Scientist: Which surface of the target does this minibinder cover? The target is a MaoC/PaaZ C-terminal domain-containing protein from Fredinandcohnia.

The target sequence is: MQWSEFEIDQELKPLVKPPIEKVHLVQYAGASGDFNLIHTDEETAKNAGLPGVIAHGMLSVGYIGQLLTNLAGNKGFVSNLNVRFTGMVFPGDVVTCRAKVVAKDEVNRTVVFKISSETPEKQVITGDATITFYHE

The starting binder is: LVDTLNGDFGSGKLSKSLARRFLAALVLAFMLQNGPPTEEELEMIRKQAEIVEKNARDIPDEDLRIY

Predicted complex (target, then binder):
């Protein structure tokens, strides 16, 4: 989208992810180098007091990154993310990502969004983000 | 435990390790949506990666954990 197409209080089309699968957690562990066994080994997760393995928090940040990158297109880029982790994601969960425009700056060509992600059971991420748009 | 993450991609408060972990998550997010990313999606990801990598610093990682 172009900078001029965003309006204060606009709620952007949500990003609905496919259900998370255990194989995706293994793929991310390899890609990120985060091999904490609470993400890949059911026994380790249960011994830690969890119902089972959980997704990496950074994977949920990546989902928000996908939503924002699609909004920026080739006309801008994500310049800032601030997130708070508020819940866990389990295999089988569907994560929905949302963005709402809360501020615009014409001089700096920025749009600030309130962002969130959730599963049917709870909020997973809350925070804010900034897209900076190229001139023209 | 880290309950917040600040990813300032423009001012250099982002570690190189955290930058790579974020970019790995971004690429995987696109791949999981509808299979391999399109050429347009790859170009957007590449541009985002250039910004993140250009500004990442050799600083200690935040200890990113969830429950």
């Amino acid at each position: 989208m172009q900078w001029s197409e965003f309006e204060i209080d606009q709620e952007l089309k949500p990003l609905v992810k496919p259900p998370i699968e255990k194989v995706h957690l293994v793929q991310y562990a390899g890609a990120s180098g985060d091999f904490n066994l609470i993400h890949t080994d059911e026994e380790t997760a249960k011994n830690a007091g969890l119902p089972g393995v959980i997704a990496h928090g950074m994977l949920s940040v990546g989902y928000i990154g996908q939503l924002l990158t699609n909004l920026a297109g080739n006309k801008g880029f994500v310049s800032n993310l601030n997130v708070r982790f508020t819940g866990m994601v389990f295999p089988g969960d569907v994560v929905t990502c949302r963005a709402k425009v809360v501020a615009k700056d014409e001089v700096n060509r920025t749009v600030v969004f309130k962002i969130s992600s959730e599963t049917p059971e709870k909020q997973v991420i809350t925070g804010d983000a900034t897209i900076t748009f190229y001139h023209e | 435990l880290v309950d917040t993450l600040n990813g300032d991609f423009g001012s250099g408060k982002l570690s190189k390790s955290l930058a790579r972990r974020f970019l790995a998550a971004l690429v995987l997010a696109f791949m999981l949506q509808n299979g391999p990313p399109t050429e347009e999606e790859l170009e957007m990801i590449r541009k985002q990666a250039e910004i993140v990598e250009k500004n990442a610093r050799d600083i200690p990682d935040e200890d990113l954990r969830i429950y």

Colleague: It covers a strand edge and the neighboring helices. The binder's strand pairs with that edge, its first helix lies across the helices, and its second helix touches one side. All structures and outcomes here are computer predictions, with binding judged by a model's rating of the interface rather than measured.

Scientist: What does Ala24Trp/Leu26Lys/Tyr67Gln do to the binder in the first trial?

Colleague: Computed binding goes down sharply. In the first helix, Lys26 trades leucine's packing against target Gln66 for a hydrogen bond to target Thr69, and Trp24 only grazes target Ala31, where alanine nestles. Terminal Gln67 has no lasting contact. Charge at a packed position may be the problem.

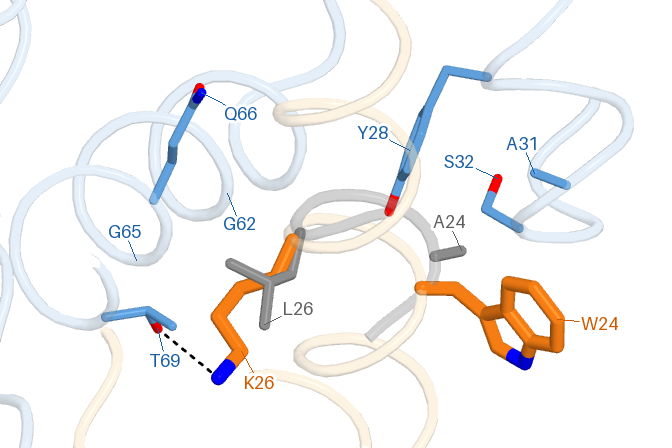
Leu26Lys and Ala24Trp near target Ala31, Gln66 and Thr69, with old side chains gray, new ones orange and target residues blue. Only one of the repeated predictions is pictured each time, with dashes for its possible hydrogen bonds; the text follows the consensus of the predictions, so the two can differ.

Scientist: And Phe9Ile/Met44Arg?

Colleague: It is predicted to be harmless. Loop residue Ile9 loses target Leu81 but keeps the backbone bond to target Ser79, while second-helix Arg44 adds a hydrogen bond to target Asn70. Only gains are carried forward, so the parent sequence stays.

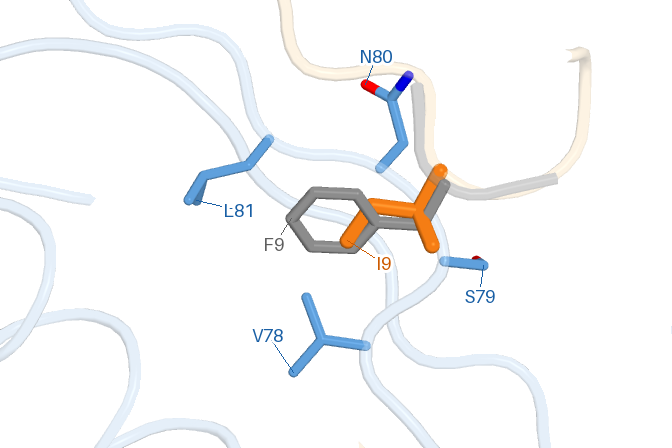
Phe9Ile beside target Val78, Ser79 and Leu81.

Scientist: What about Leu26Glu/Ala29Lys/Leu64Gln?

Colleague: A large predicted loss, with no reliable placement of the binder. In the parent sequence, Leu26 and Ala29 lie against target Tyr63, Gly65 and Gln66, while binder Leu64 is free of lasting contact. Burying two charges on that helix face is plausibly costly.

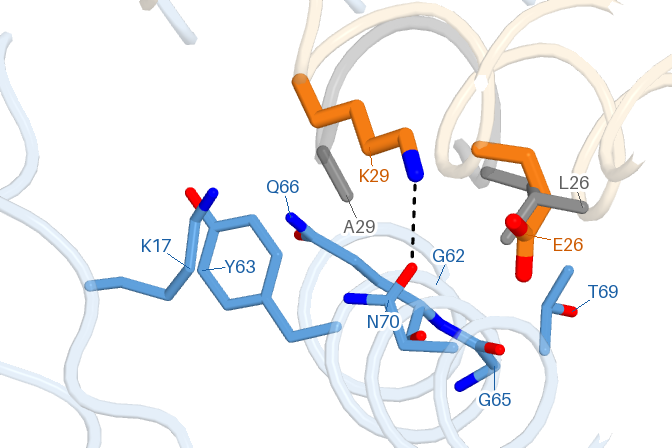
Leu26Glu and Ala29Lys near target Tyr63, Gly65 and Gln66.

Scientist: How does Phe22Pro/Leu26Asp/Leu32Val fare?

Colleague: It is strongly disfavored by the calculation, and the binder's position becomes uncertain. The original first-helix residues cover target Val61, Gly65 and His24, among others. Proline probably distorts the helix, while aspartate brings charge and valine shortens the reach.

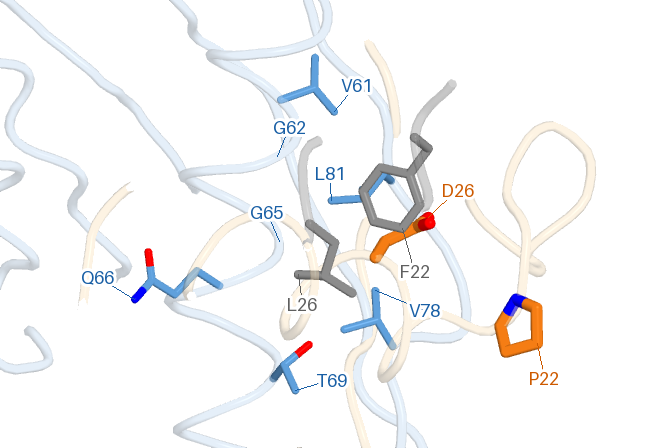
Phe22Pro and Leu26Asp, overlaid on the earlier pose, near target Val61, Gly65 and Gln66.

Scientist: And Leu18Met/Phe22Leu/Ala24Gly, all in the first helix?

Colleague: Computed binding holds level. Leu22 keeps target Met58 but gives up the ring's other contacts, Gly24 loses target Ala31, and position 18 still just brushes the target. The ring at 22 appears dispensable here.

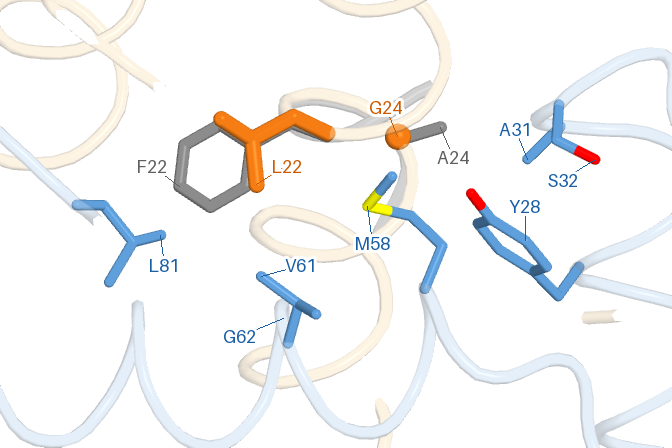
Phe22Leu and Ala24Gly near target Ala31, Met58 and Val61.

Scientist: What comes of Leu28Thr/Ile51Thr/Tyr67Phe?

Colleague: It is about equal by the score. Binder Thr28 loses target Gln27 but retains target Tyr28 and Leu59. Binder Thr51 still meets target Phe77, and the terminal phenylalanine settles against target Gly57 and Phe85. Gains and losses may cancel.

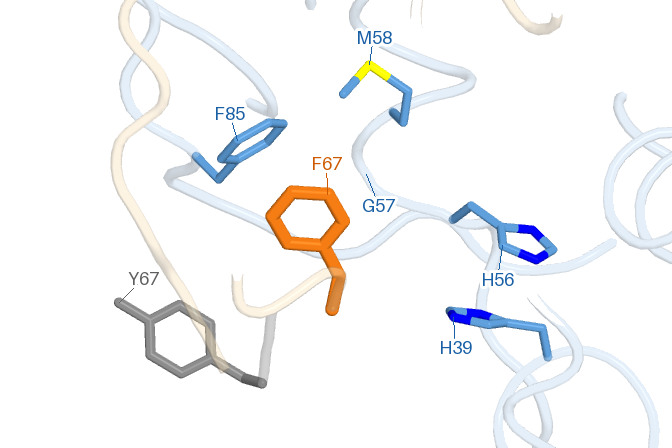
Tyr67Phe near target Gly57 and Phe85, with the old binder overlaid on the new pose.

Scientist: And Phe30Asn/Tyr67Val?

Colleague: The calculation is indifferent. First-helix Asn30 keeps target Gln66 but drops target Thr69 and Asn70, and the terminal valine only skims the surface. Binder Leu26 now reaches target Thr69, perhaps compensating.

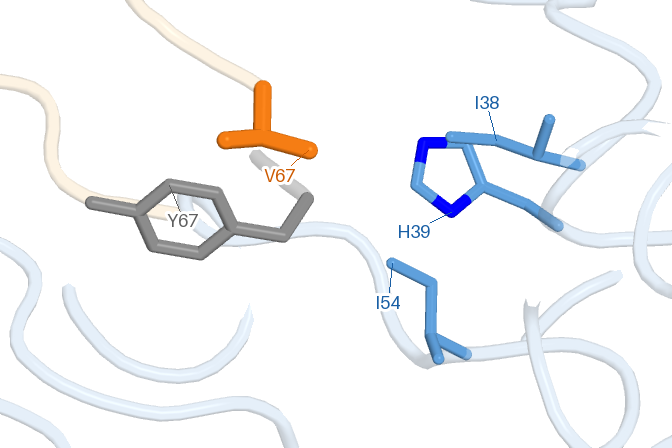
Tyr67Val near target Ile38, His39 and Ile54, with the old binder overlaid on the new pose.

Scientist: What about Phe22Tyr/Ala24His/Tyr67Ile?

Colleague: These are predicted to be harmless. Binder Tyr22 preserves phenylalanine's contacts, binder His24 hydrogen-bonds to the backbone of target Ala31, and the terminal isoleucine meets target Phe85 and Met88. The contacts don't explain why nothing is gained.

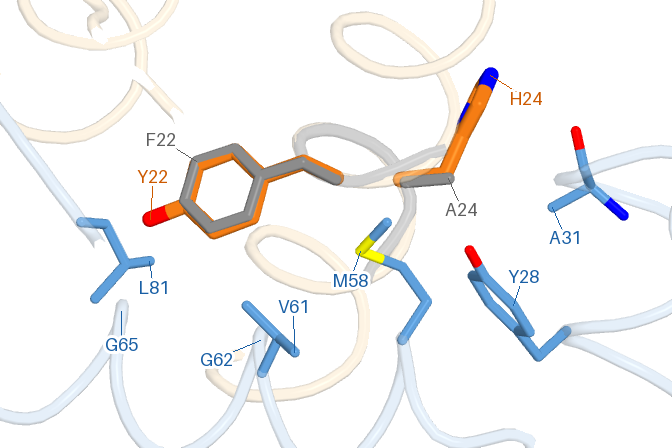
Phe22Tyr and Ala24His near target Ala31, Met58 and Leu81.

Scientist: How about Arg21Gln/Leu64Phe?

Colleague: Computed binding is essentially unchanged. Binder position 21 bonds to target Tyr28 through its backbone, which likely explains why glutamine can stand in. Glutamine also touches target Met58, and the new phenylalanine in the tail reaches target Phe85.

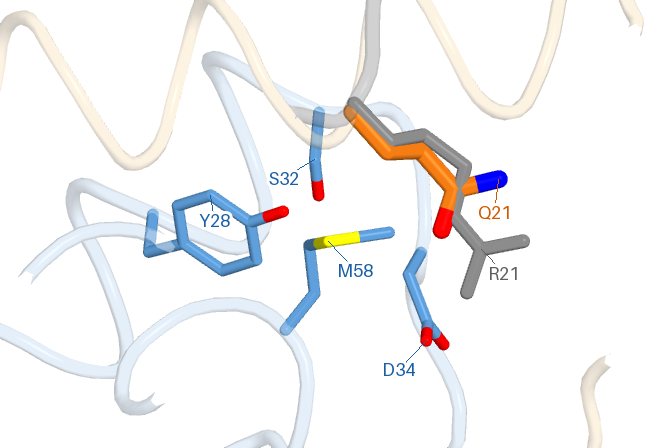
Arg21Gln beside target Tyr28 and Met58.

Scientist: And Leu5Lys/Met44Tyr?

Colleague: It is far inferior by the score. In the binder's strand, Leu5 both packs against target Val83 and pairs with its backbone; lysine does neither, and the binder shifts. Binder Tyr44 finds target Thr69 and the backbone of target Gly73, but losing a hydrophobic anchor probably outweighs that.

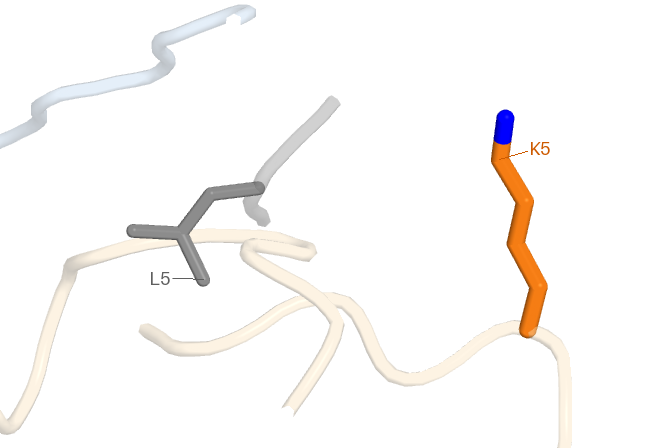
Leu5Lys, with the old binder overlaid on the new pose.

Scientist: What does Ala25Gly/Leu32Phe/Ile51Val do?

Colleague: Computed binding goes up, and this becomes the parent sequence. At the end of the first helix, Phe32 spreads over target His24, Gln27 and Leu59, where leucine meets only the histidine. Binder Gly25 eases off target Tyr28 and Met58, binder Val51 keeps target Phe77, and binder Arg20 gains hydrogen bonds to the target backbone at Ala31 and Ser32. The broader ring and smaller glycine may seat the helix better, though no replacement is isolated.

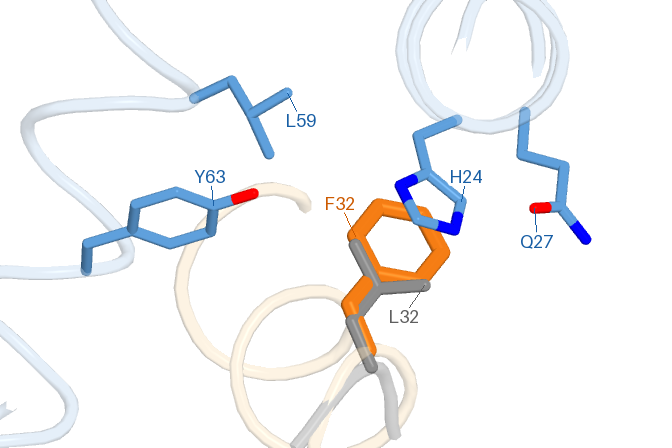
Leu32Phe beside target His24, Gln27 and Leu59.

Scientist: On that parent sequence, what about Leu1Trp/Ala24Leu/Glu43Asn?

Colleague: A predicted loss. Binder Trp1 and Asn43 make new contacts, including target Ile38 and Asn74 respectively. But binder Leu24 loses target Tyr28, and nearby binder Arg20 and Arg21 lose hydrogen bonds. Leucine may fit this close approach poorly, although histidine's earlier tolerance argues against size alone.

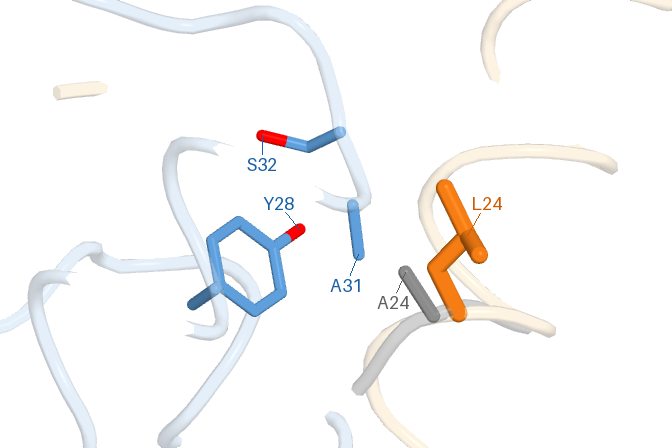
Ala24Leu beside target Tyr28, Ala31 and Ser32.

Scientist: And Phe30Glu/Arg65Leu?

Colleague: It is predicted to be harmful. Binder Glu30 gives up target Thr69 and Asn70, while tail position 65 stays off the target. Asparagine sheds the same contacts without penalty on the earlier parent sequence, so charge may matter.

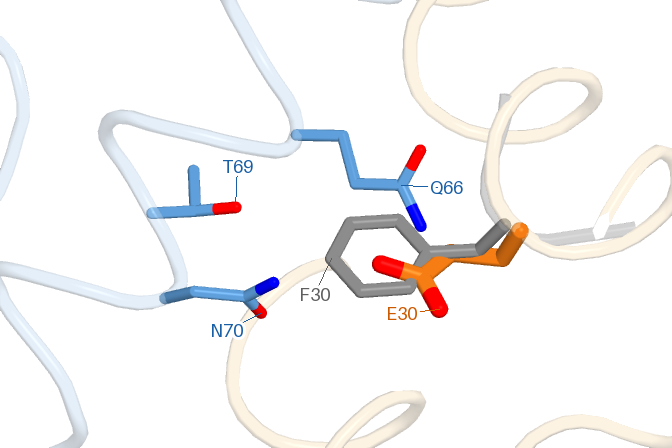
Phe30Glu beside target Gln66, Thr69 and Asn70.

Scientist: How does Ala29Ile/Phe30Leu/Leu64Phe fare?

Colleague: Computed binding goes down steeply, and no dependable bound arrangement emerges. Binder Ala29 sits against target Tyr63 and Gln66, with its backbone bonded to target Lys17. Isoleucine, like lysine before, may not fit there, though losing the ring at 30 could contribute.

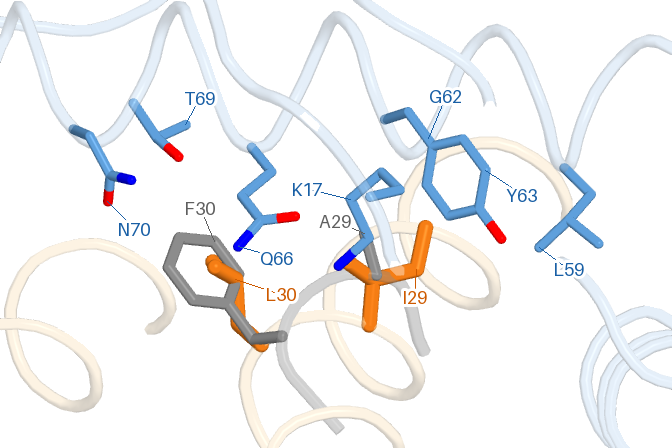
Ala29Ile and Phe30Leu near target Lys17, Tyr63 and Gln66.

Scientist: What about Leu5Phe/Leu64Val?

Colleague: Neither a predicted gain nor a loss. Binder Phe5 keeps the backbone pairing with target Val83 and extends to target Val61 and Phe85; the tail valine stays unengaged. Set beside lysine, this suggests the site needs a hydrophobic residue but is flexible about size.

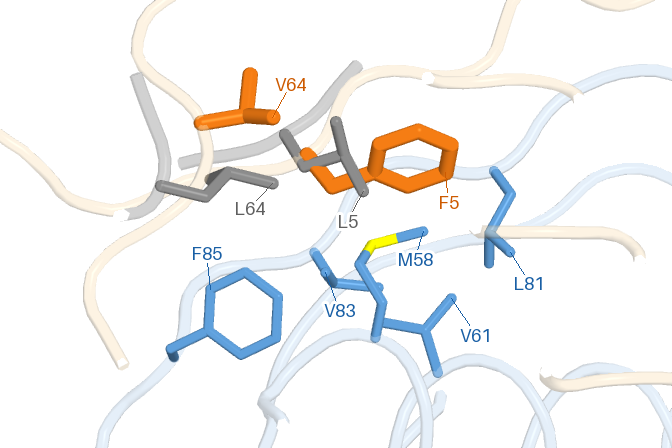
Leu5Phe and Leu64Val, shown with target Met58, Val83 and Phe85.

Scientist: And Phe22Ile/Phe30Ile/Leu64Arg?

Colleague: The calculation disfavors it heavily. Binder Ile22 loses target Val61 and Leu81, binder Ile30 loses target Thr69 and Asn70, and the arginine finds no stable partner. Each ring is dispensable in an earlier trial, so the cost may come from removing both, or from placing beta-branched residues in the helix.

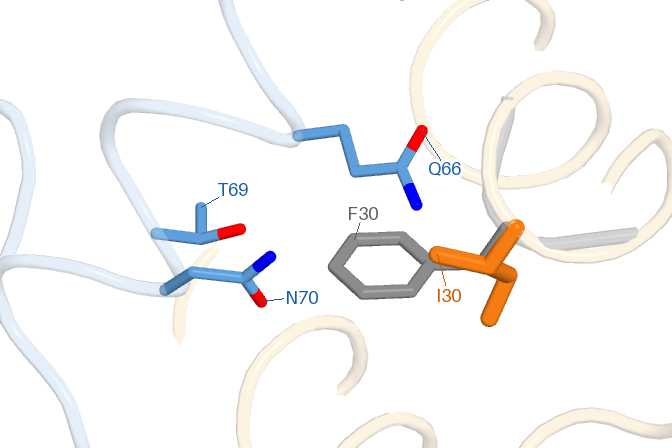
Phe30Ile beside target Gln66, Thr69 and Asn70.

Scientist: What comes of Gly7Leu/Phe30Tyr?

Colleague: It is superior by the score and becomes the parent sequence. In the binder's strand, Leu7 keeps glycine's backbone bond to target Leu81 and adds side-chain packing there. Binder Tyr30 retains the ring's contacts while hydrogen-bonding to target Asn70 and the backbone of target Gln66. A hydroxyl plausibly suits this polar patch, but either replacement could be responsible.

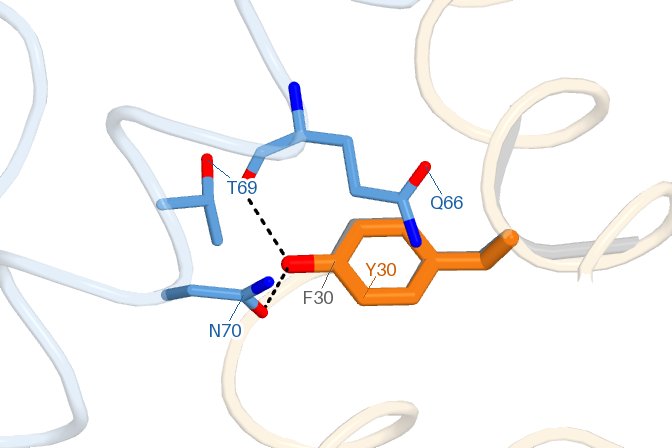
Phe30Tyr beside target Gln66, Thr69 and Asn70.

Scientist: How about Gly25Asn/Gln33Phe?

Colleague: A large predicted loss. Binder Asn25 hydrogen-bonds to target Tyr28 and touches target Met58, while binder Arg21 loses its bond to that tyrosine. Just past the helix, Phe33 trades a hydrogen bond to target Gln66 for packing against target Pro18 and His24. Crowding at 25 or the missing polar contact could explain it.

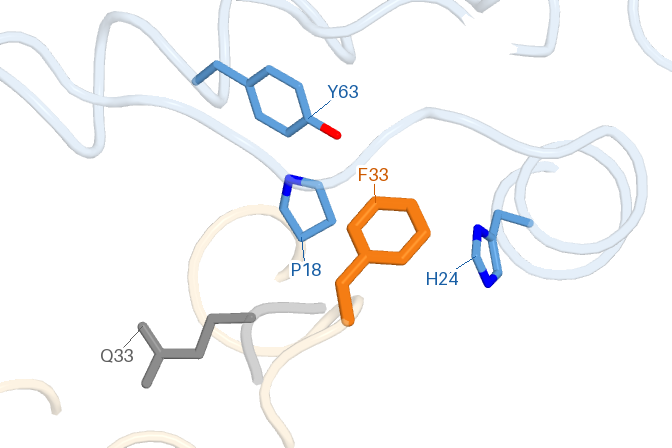
Gln33Phe near target Pro18, His24 and Tyr63, with the old binder overlaid on the new pose.

Scientist: And Asp8Leu/Phe32Tyr/Ile66Ala?

Colleague: Computed binding goes down. Strand residue Leu8 gains packing against target Asn80, but binder Tyr32 loses target Gln27, and Ala66 in the binder's tail no longer reaches target Met58 and Phe85. Either loss of packing may be to blame.

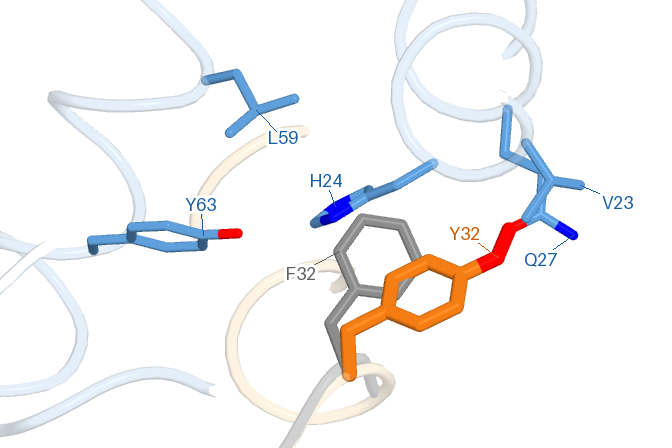
Phe32Tyr beside target His24, Gln27 and Leu59.

Scientist: Which design is best overall?

Colleague: The calculation favors the one carrying Gly7Leu/Ala25Gly/Phe30Tyr/Leu32Phe/Ile51Val, whose interface is confidently predicted.

Its sequence is: LVDTLNLDFGSGKLSKSLARRFLAGLVLAYMFQNGPPTEEELEMIRKQAEVVEKNARDIPDEDLRIY

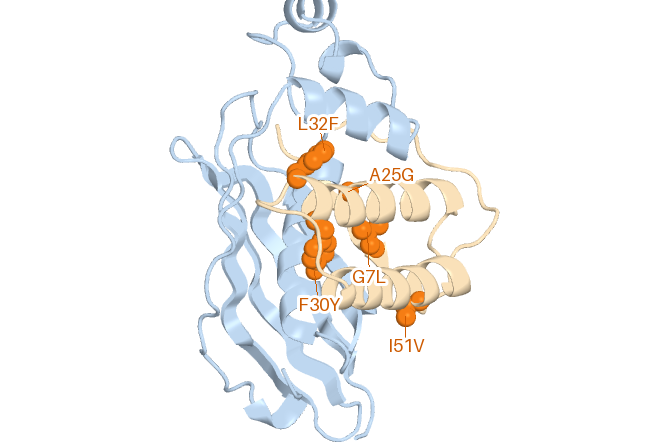
The final complex, with the target pale blue, the binder pale orange and side chains that differ from the start as orange spheres.

Scientist: So what does this target want from a binder?

Colleague: The predictions favor a strand paired with the target's edge from Ser79 to Phe85, with hydrophobic side chains at binder positions 5 and 7. Along the binder's first helix, they favor an aromatic residue or leucine at 22, leucine at 26, and very small residues at 25 and 29. Tyrosine at 30 suits target Gln66 and Asn70, and phenylalanine at 32 suits target His24 and Gln27. Binder Gln33 and Ile66 seem worth keeping, while the terminal residue tolerates variety.

Because the replacements come in groups, each preference is an inference. The designs the predictions disfavor put charge at binder positions 5, 26, 29 or 30, add bulk at 25 or 29, place proline in the first helix, or swap both rings at 22 and 30 for isoleucine.